# Fitting a minibinder to trans-aconitate 2-methyltransferase

How do you cover a greasy surface while satisfying the polar groups that run through it? This site on bacterial trans-aconitate 2-methyltransferase offers a strand with backbone hydrogen bonds to fill, flanked by helices that mix hydrophobic and charged side chains.

Our target: MSSLSFSSLLTSWDQQQGAYIAEREARFNAQLDVLELSVGQDFQVLDLACGPGSLSLRILQRFPQARVTAVDLDPLLLAIARGALAQYGDRIRIIQADLADPACLSSLDDPAPQAVVSSTALHWLMPEHLGVLYRQYR

Our starting minibinder, 74 residues long: SKLDKIKKKAKKLFDVLSSSSSSSSSSSSFDFFVIIFDDDGNQIIIEYKNGGLYLKYKKKDDDKFEIILILELE

A model of the two together, with the target as the first chain:
């Protein structure tokens, strides 16, 4: 085997998750379509609970000028994300952080995101509250 | 309008998600959201939660989000 790539691990993760989550790709595509319609092609986005980078990958692929800050607590999933997304250079920043910590959430405002996305059920992460934290224009 | 186009996408997604319901246990819905901060300071939220899809909107100077679309099973 020439090499095991983190991109292959992410592909395997997506295939496995697709078996458990109904219409997983349609969910991602809807989020991408909303980004395009709302903030265009050149934007900063915050991907909360990014896991191994499934949504971040799709954002970086579809929007060559987008920048992603991707945040997750799980260091094993982030190892996959760092490896799979390394090709995007400065357009991806990966942060290990506990999103249940309010100080962590407050510190994710630089650069200020034009959008926040999440593809995971975090019942304590109310999107209206994130709107207050990351408001660019008051 | 952007909001009308976003509504259309949300309705299309919900049709796909609601038509794929089958056996319940391991296929329970996984939530997601998108928050948009537009150039005028307005905020748009799309939230899929507990099998429902919600579109919410807040103008820059308003205190609260208005729910402008609710799609729920049953």
């Amino acid at each position: 085997m020439s090499s095991l790539s983190f991109s292959s691990l992410l592909t395997s993760w997506d295939q496995q998750q697709g078996a458990y989550i109904a219409e997983r790709e349609a969910r991602f595509n809807a989020q991408l379509d909303v980004l395009e319609l709302s903030v265009g092609q050149d934007f900063q986005v915050l991907d909360l609970a990014c896991g191994p980078g499934s949504l971040s990958l799709r954002i970086l692929q579809r929007f060559p000028q987008a920048r992603v800050t991707a945040v997750d607590l799980d260091p094993l999933l982030l190892a996959i994300a760092r490896g799979a997304l390394a090709q995007y250079g400065d357009r991806i920043r990966i942060i290990q952080a506990d999103l249940a910590d309010p100080a962590c959430l407050s510190s994710l405002d630089d650069p200020a995101p034009q959008a926040v996305v999440s593809s995971t059920a975090l019942h304590w992460l109310m999107p209206e509250h994130l709107g207050v934290l990351y408001r660019q224009y008051r | 309008s952007k909001l009308d186009k976003i509504k259309k996408k949300a309705k299309k997604l919900f049709d796909v998600l609601s038509s794929s319901s089958s056996s319940s246990s391991s296929s329970s819905s996984f939530d997601f959201f998108v928050i948009i901060f537009d150039d005028d300071g307005n905020q748009i939220i799309i939230e899929y939660k507990n099998g429902g899809l919600y579109l919410k909107y807040k103008k820059k100077d308003d205190d609260k989000f208005e729910i402008i679309l609710i799609l729920e099973l049953e």

Each mutant makes an edit to the current lead, meaning the best design so far, and is compared with it. Every structure and every shift in binding here comes from computation, with nothing measured at the bench.

## 1. F33M

Think of F33M as a predicted downgrade to binding. On the binder's first strand, Phe33 lies against target Val116, Ser118, Pro127 and Leu130. Methionine keeps the backbone hydrogen bond to target Ser118 but packs against Leu122 instead, and the binder shifts. The flat ring probably seats the strand better than a flexible chain does.

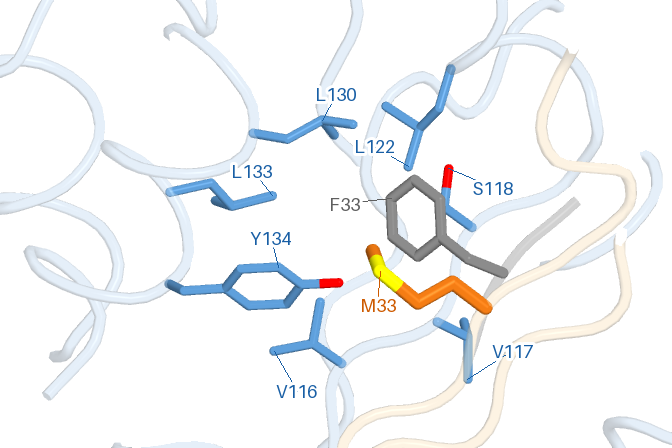
F33M near target Val116, Ser118, Leu122 and Leu130, with the old side chain gray, the new one orange and target residues blue. Only one of the repeated predictions is pictured each time, with dashes for its possible hydrogen bonds; the text follows the consensus of the predictions, so the two can differ.

## 2. K49Q

Where K49Q is made, this binder's predicted affinity slips. Lys49, on the binder's second strand, only grazes target Met126, and glutamine finds no lasting partner. Packing elsewhere against target Glu128 and Gly131 is also lost, though so faint an original contact hardly explains why.

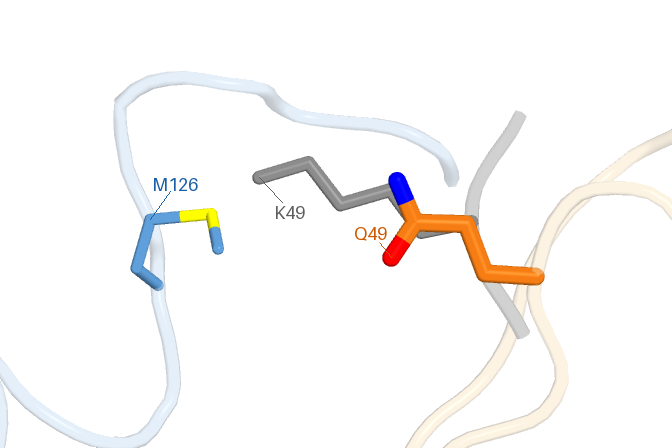
K49Q beside target Met126.

## 3. Q43Y

Modelled binding of the target deteriorates after Q43Y. On the second strand, tyrosine keeps glutamine's contact with target Gly131 and adds a hydrogen bond to the backbone of Glu128. However, binder Phe37 trades target Ala115 and Gly131 for Leu133, so the bulkier ring may be disturbing a neighbour.

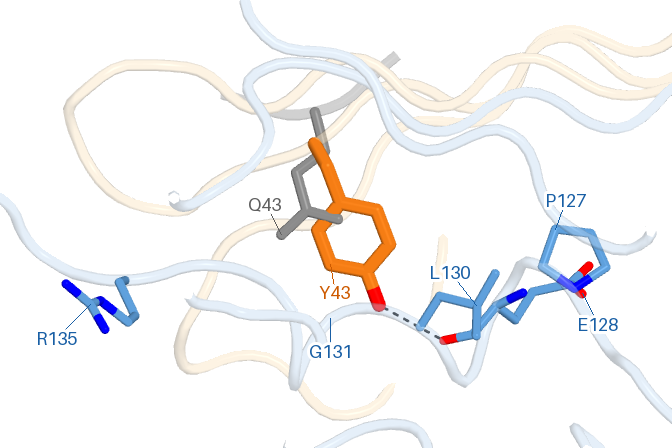
Q43Y with target Glu128, Gly131 and Arg135.

## 4. I36M

The bottom line on I36M is poorer predicted binding. From the first strand, both side chains reach target Val34 and Ser38, so the contacts offer no clear explanation. A flexible methionine may simply cost more to hold still.

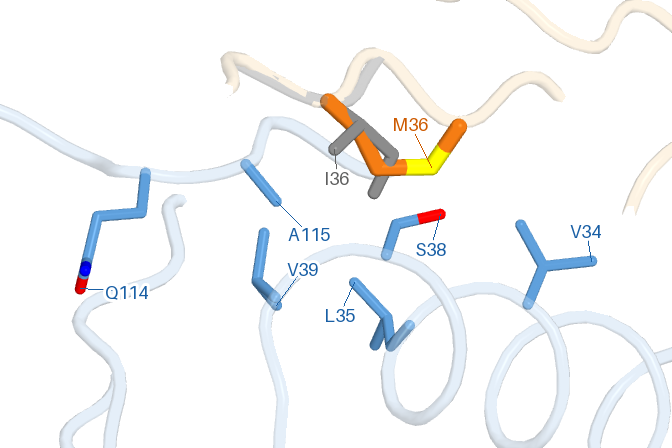
I36M near target Val34, Ser38 and Val39.

## 5. S29P

The S29P mutant's engagement with the target is expected to fade. Neither residue at this binder loop position holds on to the target, yet binder Ser20 leaves target Glu23, and binder Phe37 loses packing against target Gln114 and Ala115. Proline's restricted backbone may pass strain along the chain.

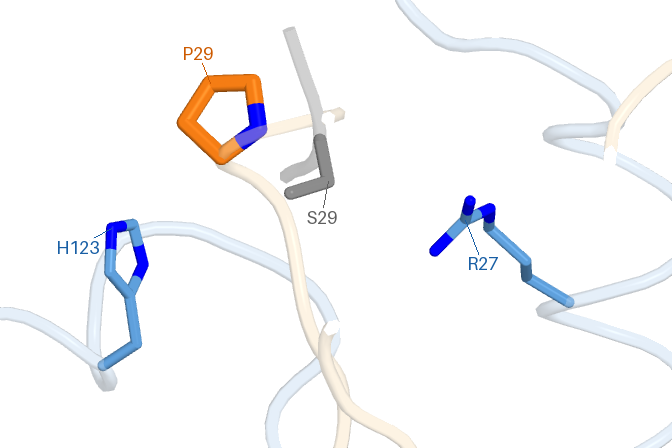
S29P with target Arg27 and His123.

## 6. Y48A

The computed affinity of Y48A, set against the current lead, comes out even. Trimming this second-strand ring removes its contact with target Arg27, while binder Asp31 gains a backbone hydrogen bond to target Thr120. Either the ring contributes little or gains elsewhere compensate. We keep the starting design.

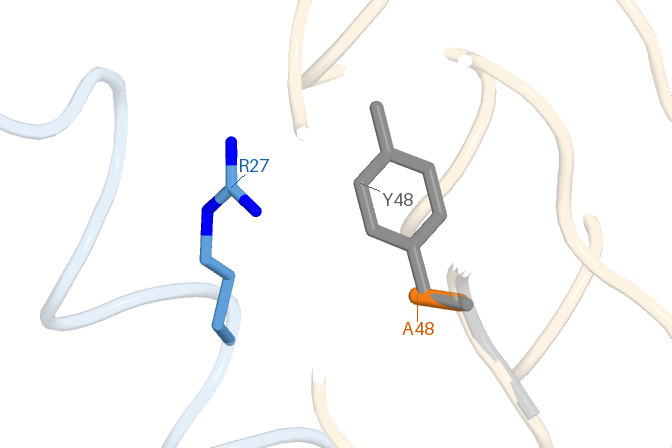
Y48A beside target Arg27.

## 7. I35G

Think of I35G as a major downgrade to predicted binding. Binder Ile35, on the first strand, pairs its backbone with target Val116 and nestles its side chain against Val116, Pro127 and Leu130. Glycine keeps only the pairing, probably leaving a hydrophobic gap and a floppier strand.

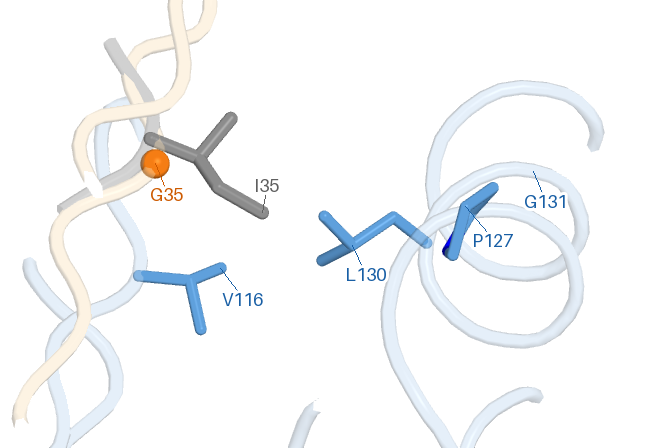
I35G among target Val116, Pro127 and Leu130.

## 8. I35T

Where I35T is made, modelled affinity falls sharply. Threonine also preserves the backbone bond to target Val116 while losing the side-chain packing. It branches like isoleucine and suits strands, which suggests that this position needs more nonpolar bulk than a small, hydroxyl-bearing residue supplies.

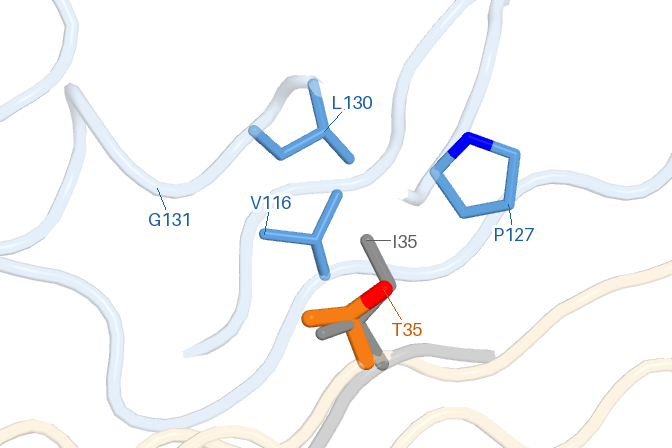
I35T facing target Val116, Pro127 and Leu130.

## 9. I35L

Predicted binding improves after I35L. Leucine gives up target Pro127 but retains the backbone bond and the packing against Val116 and Leu130. Nearby, binder Asp31 gains a backbone bond to target Thr120, and binder Phe33 reaches target Val117. Moving the branch point outward may let the strand settle while keeping the space filled. This mutant becomes the current lead.

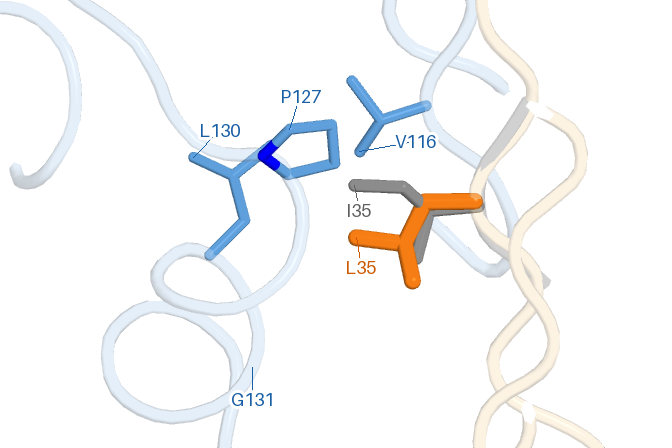
I35L with target Val116, Pro127 and Leu130.

## 10. D31E

The bottom line on D31E is that computed binding is essentially unaffected. This binder loop residue touches target Ala121 with either acid in place. Its backbone bond to target Thr120 disappears, hinting that this bond matters little. Aspartate stays.

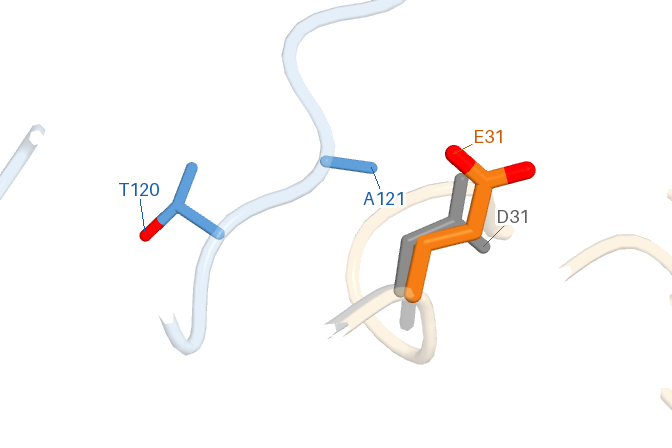
D31E beside target Thr120 and Ala121.

## 11. E47P

The E47P mutant's engagement with the target is predicted to fade drastically. Binder Glu47 sits close to target Glu128, a like charge, but with proline the complex has no reliable modelled arrangement. Proline lacks an amide hydrogen and probably disrupts the second strand, outweighing any relief from repulsion.

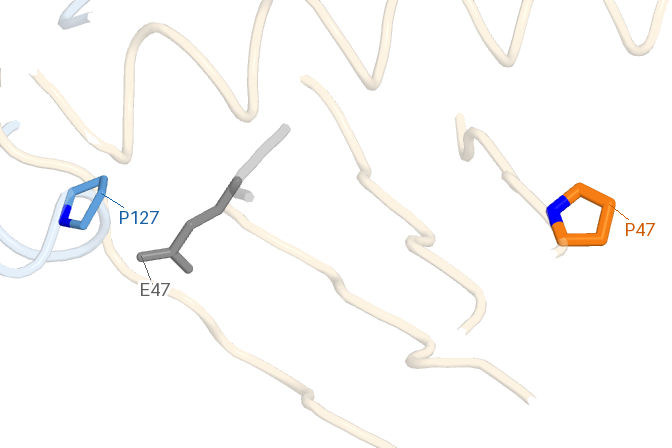
E47P superimposed on the earlier design's pose, near target Pro127.

## 12. K5E

The predicted affinity of K5E comes out level with the current lead. On the binder's helix, lysine and glutamate both rest against target Leu37. That contact presumably uses their methylene groups, leaving the charge free to reverse. The edit is not kept.

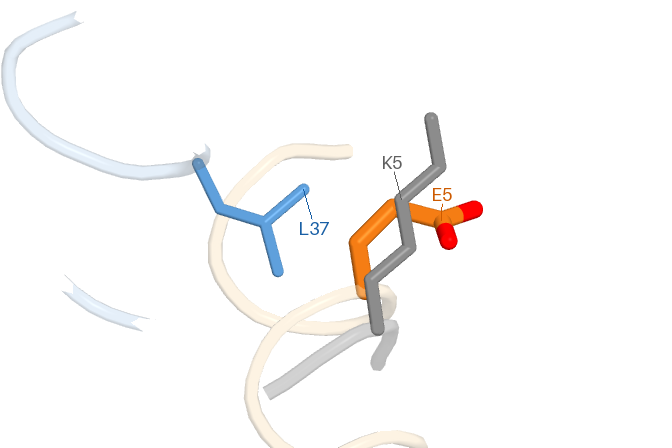
K5E beside target Leu37.

## 13. F37N

Think of F37N as a severe downgrade to modelled binding. On the first strand, binder Phe37 covers target Gln114, Gly131 and Tyr134. Asparagine keeps the backbone bond to target Gln114 and hydrogen-bonds to the backbone of Tyr137, but the ring's packing is gone. Binder Phe33 also loses target Pro127 and Leu130, suggesting that the two rings support a shared arrangement.

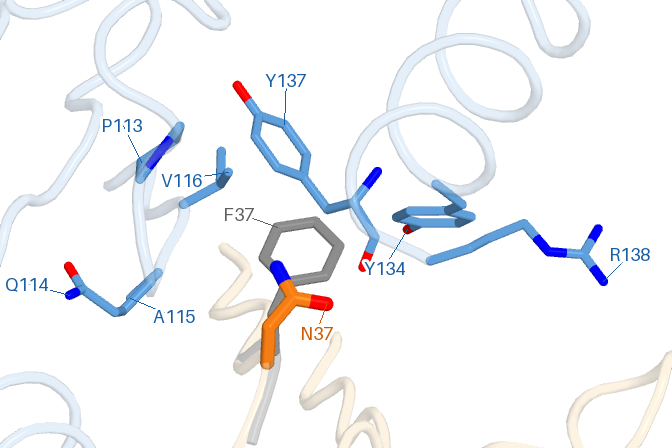
F37N among target Gln114, Tyr134 and Tyr137.

## 14. L13I

Where L13I is made, predicted affinity climbs. On the binder's helix, leucine packs against target Ala26 and Ala30, whereas isoleucine merely brushes Ala30 and Val34. The benefit may come from reseating the helix: binder Ile6 gains target Val34, binder Leu17 gains target Ala26, and binder Ser20 hydrogen-bonds to target Glu23. Some contacts go, including the salt bridge from binder Lys9 to target Asp33. The current lead now carries I35L and L13I.

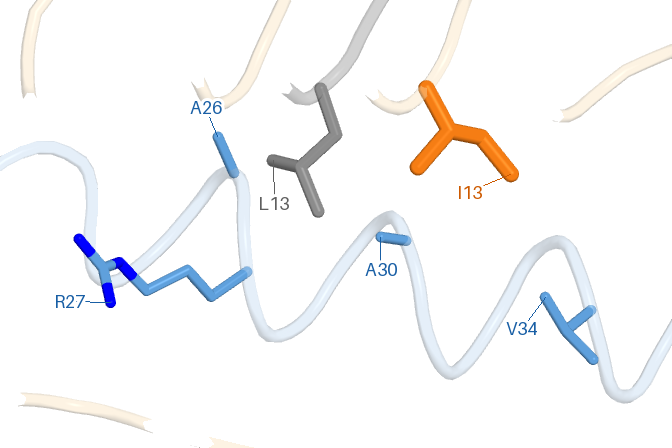
L13I near target Ala26, Ala30 and Val34.

## 15. K9L

Computed binding remains comparable after K9L. Lys9 on the binder's helix touches target Leu37, and leucine extends that to Asp33 and Val34. Binder Ile6 meanwhile swaps target Val34 for Leu37, so the packing may just be redistributed. Lysine stays.

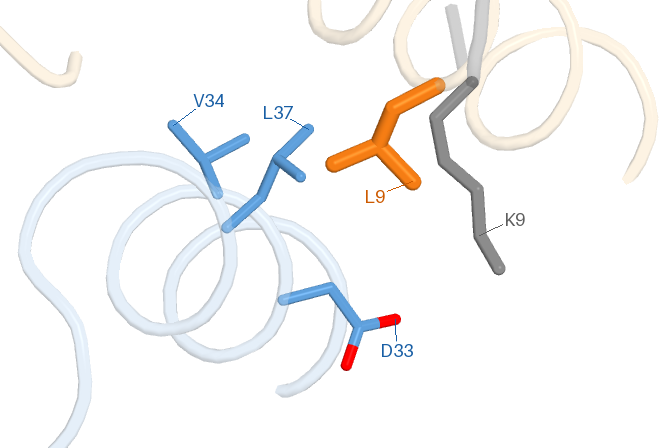
K9L with target Asp33, Val34 and Leu37.

## 16. F37Q

The bottom line on F37Q is weaker predicted binding. Glutamine still reaches target Tyr134, but loses phenylalanine's packing against Gln114, Gly131 and Leu133, along with the backbone bond to Gln114. As with asparagine, a polar amide seems a poor substitute for a broad hydrophobic ring.

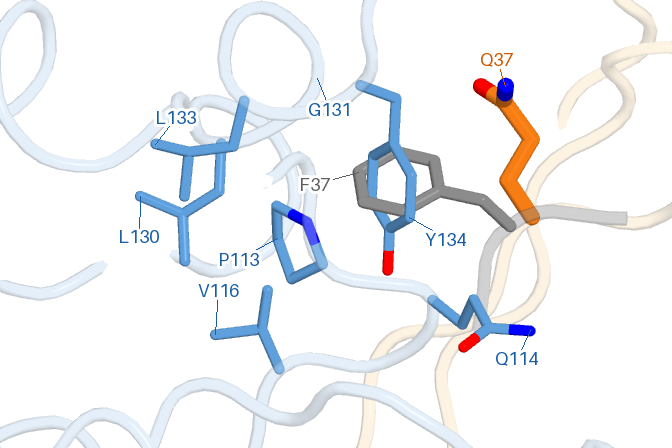
F37Q among target Gln114, Gly131, Leu133 and Tyr134.

## 17. I36V

The I36V mutant's engagement is expected to hold steady. The shorter side chain keeps target Ser38 and lets go of target Val34 and Val39. Recalling methionine, we might infer that strand-friendly branching matters more here than reach. The current lead is unchanged.

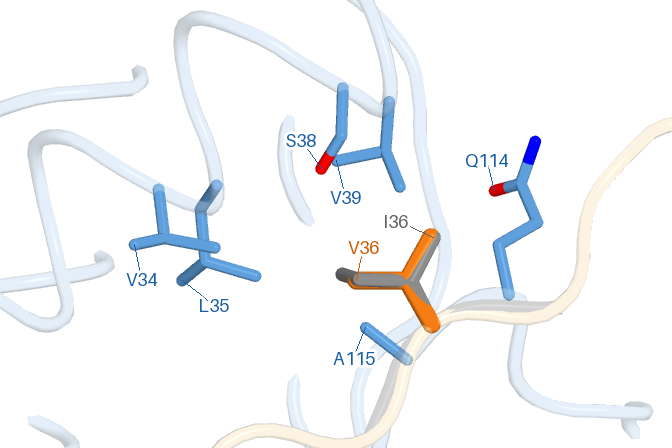
I36V near target Val34, Ser38 and Val39.

## 18. I13W

The modelled affinity of I13W, set against the current lead, comes out even. Where isoleucine hardly reaches the target, tryptophan spreads over its Ala30, Asp33, Val34 and Leu37 and hydrogen-bonds to Asp33. Binder Ile6 and Ser20 lose packing, however, which may cancel the gain. Isoleucine stays.

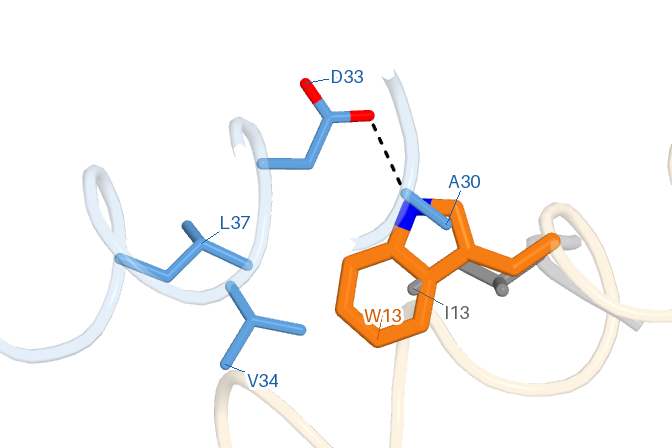
I13W with target Ala30, Asp33, Val34 and Leu37.

## 19. D31E

Think of D31E, now made alongside L13I, as a neutral edit for predicted binding. Aspartate rests on target Ala121, while glutamate only skims Arg27, Ser118, Ser119 and Thr120. The loop again appears to tolerate either acid, and the edit is not kept.

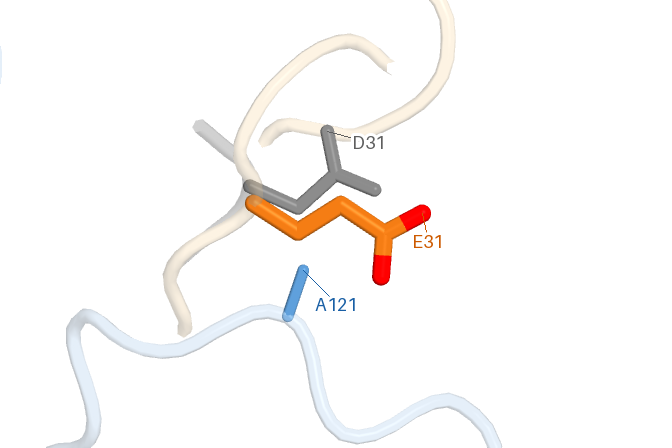
D31E beside target Ala121.

## What this target wants

The best design carries I35L and L13I, and is predicted to bind far better than the start.

Its sequence: SKLDKIKKKAKKIFDVLSSSSSSSSSSSSFDFFVLIFDDDGNQIIIEYKNGGLYLKYKKKDDDKFEIILILELE

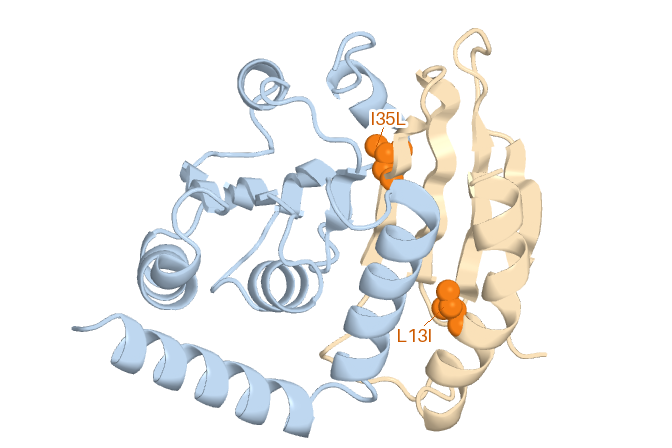
The final complex, with the target pale blue, the binder pale orange and the side chains that differ from the start as orange spheres.

The predictions favor a binder strand whose positions 33, 35 and 37 pair with the backbone of target Ser118, Val116 and Gln114 while laying hydrophobic side chains against the stretch from Pro127 to Tyr134. They prefer phenylalanine at binder positions 33 and 37, and leucine over isoleucine at 35. On the strand's other face, position 36 does well with isoleucine or valine.

Along the binder's helix, overall fit seems to count for more than any one residue's reach. Position 13 favors isoleucine over leucine, with tryptophan comparable, while positions 5 and 9 tolerate the changes in charge tried there.

The predictions argue against glycine or threonine at binder position 35, polar amides at 37, methionine at 33 or 36, and proline at 29 or especially 47. They also disfavor tyrosine at 43 and glutamine at 49. Above all, they favor keeping the strand's hydrophobic packing intact, since backbone pairing alone does not appear to make up for its loss.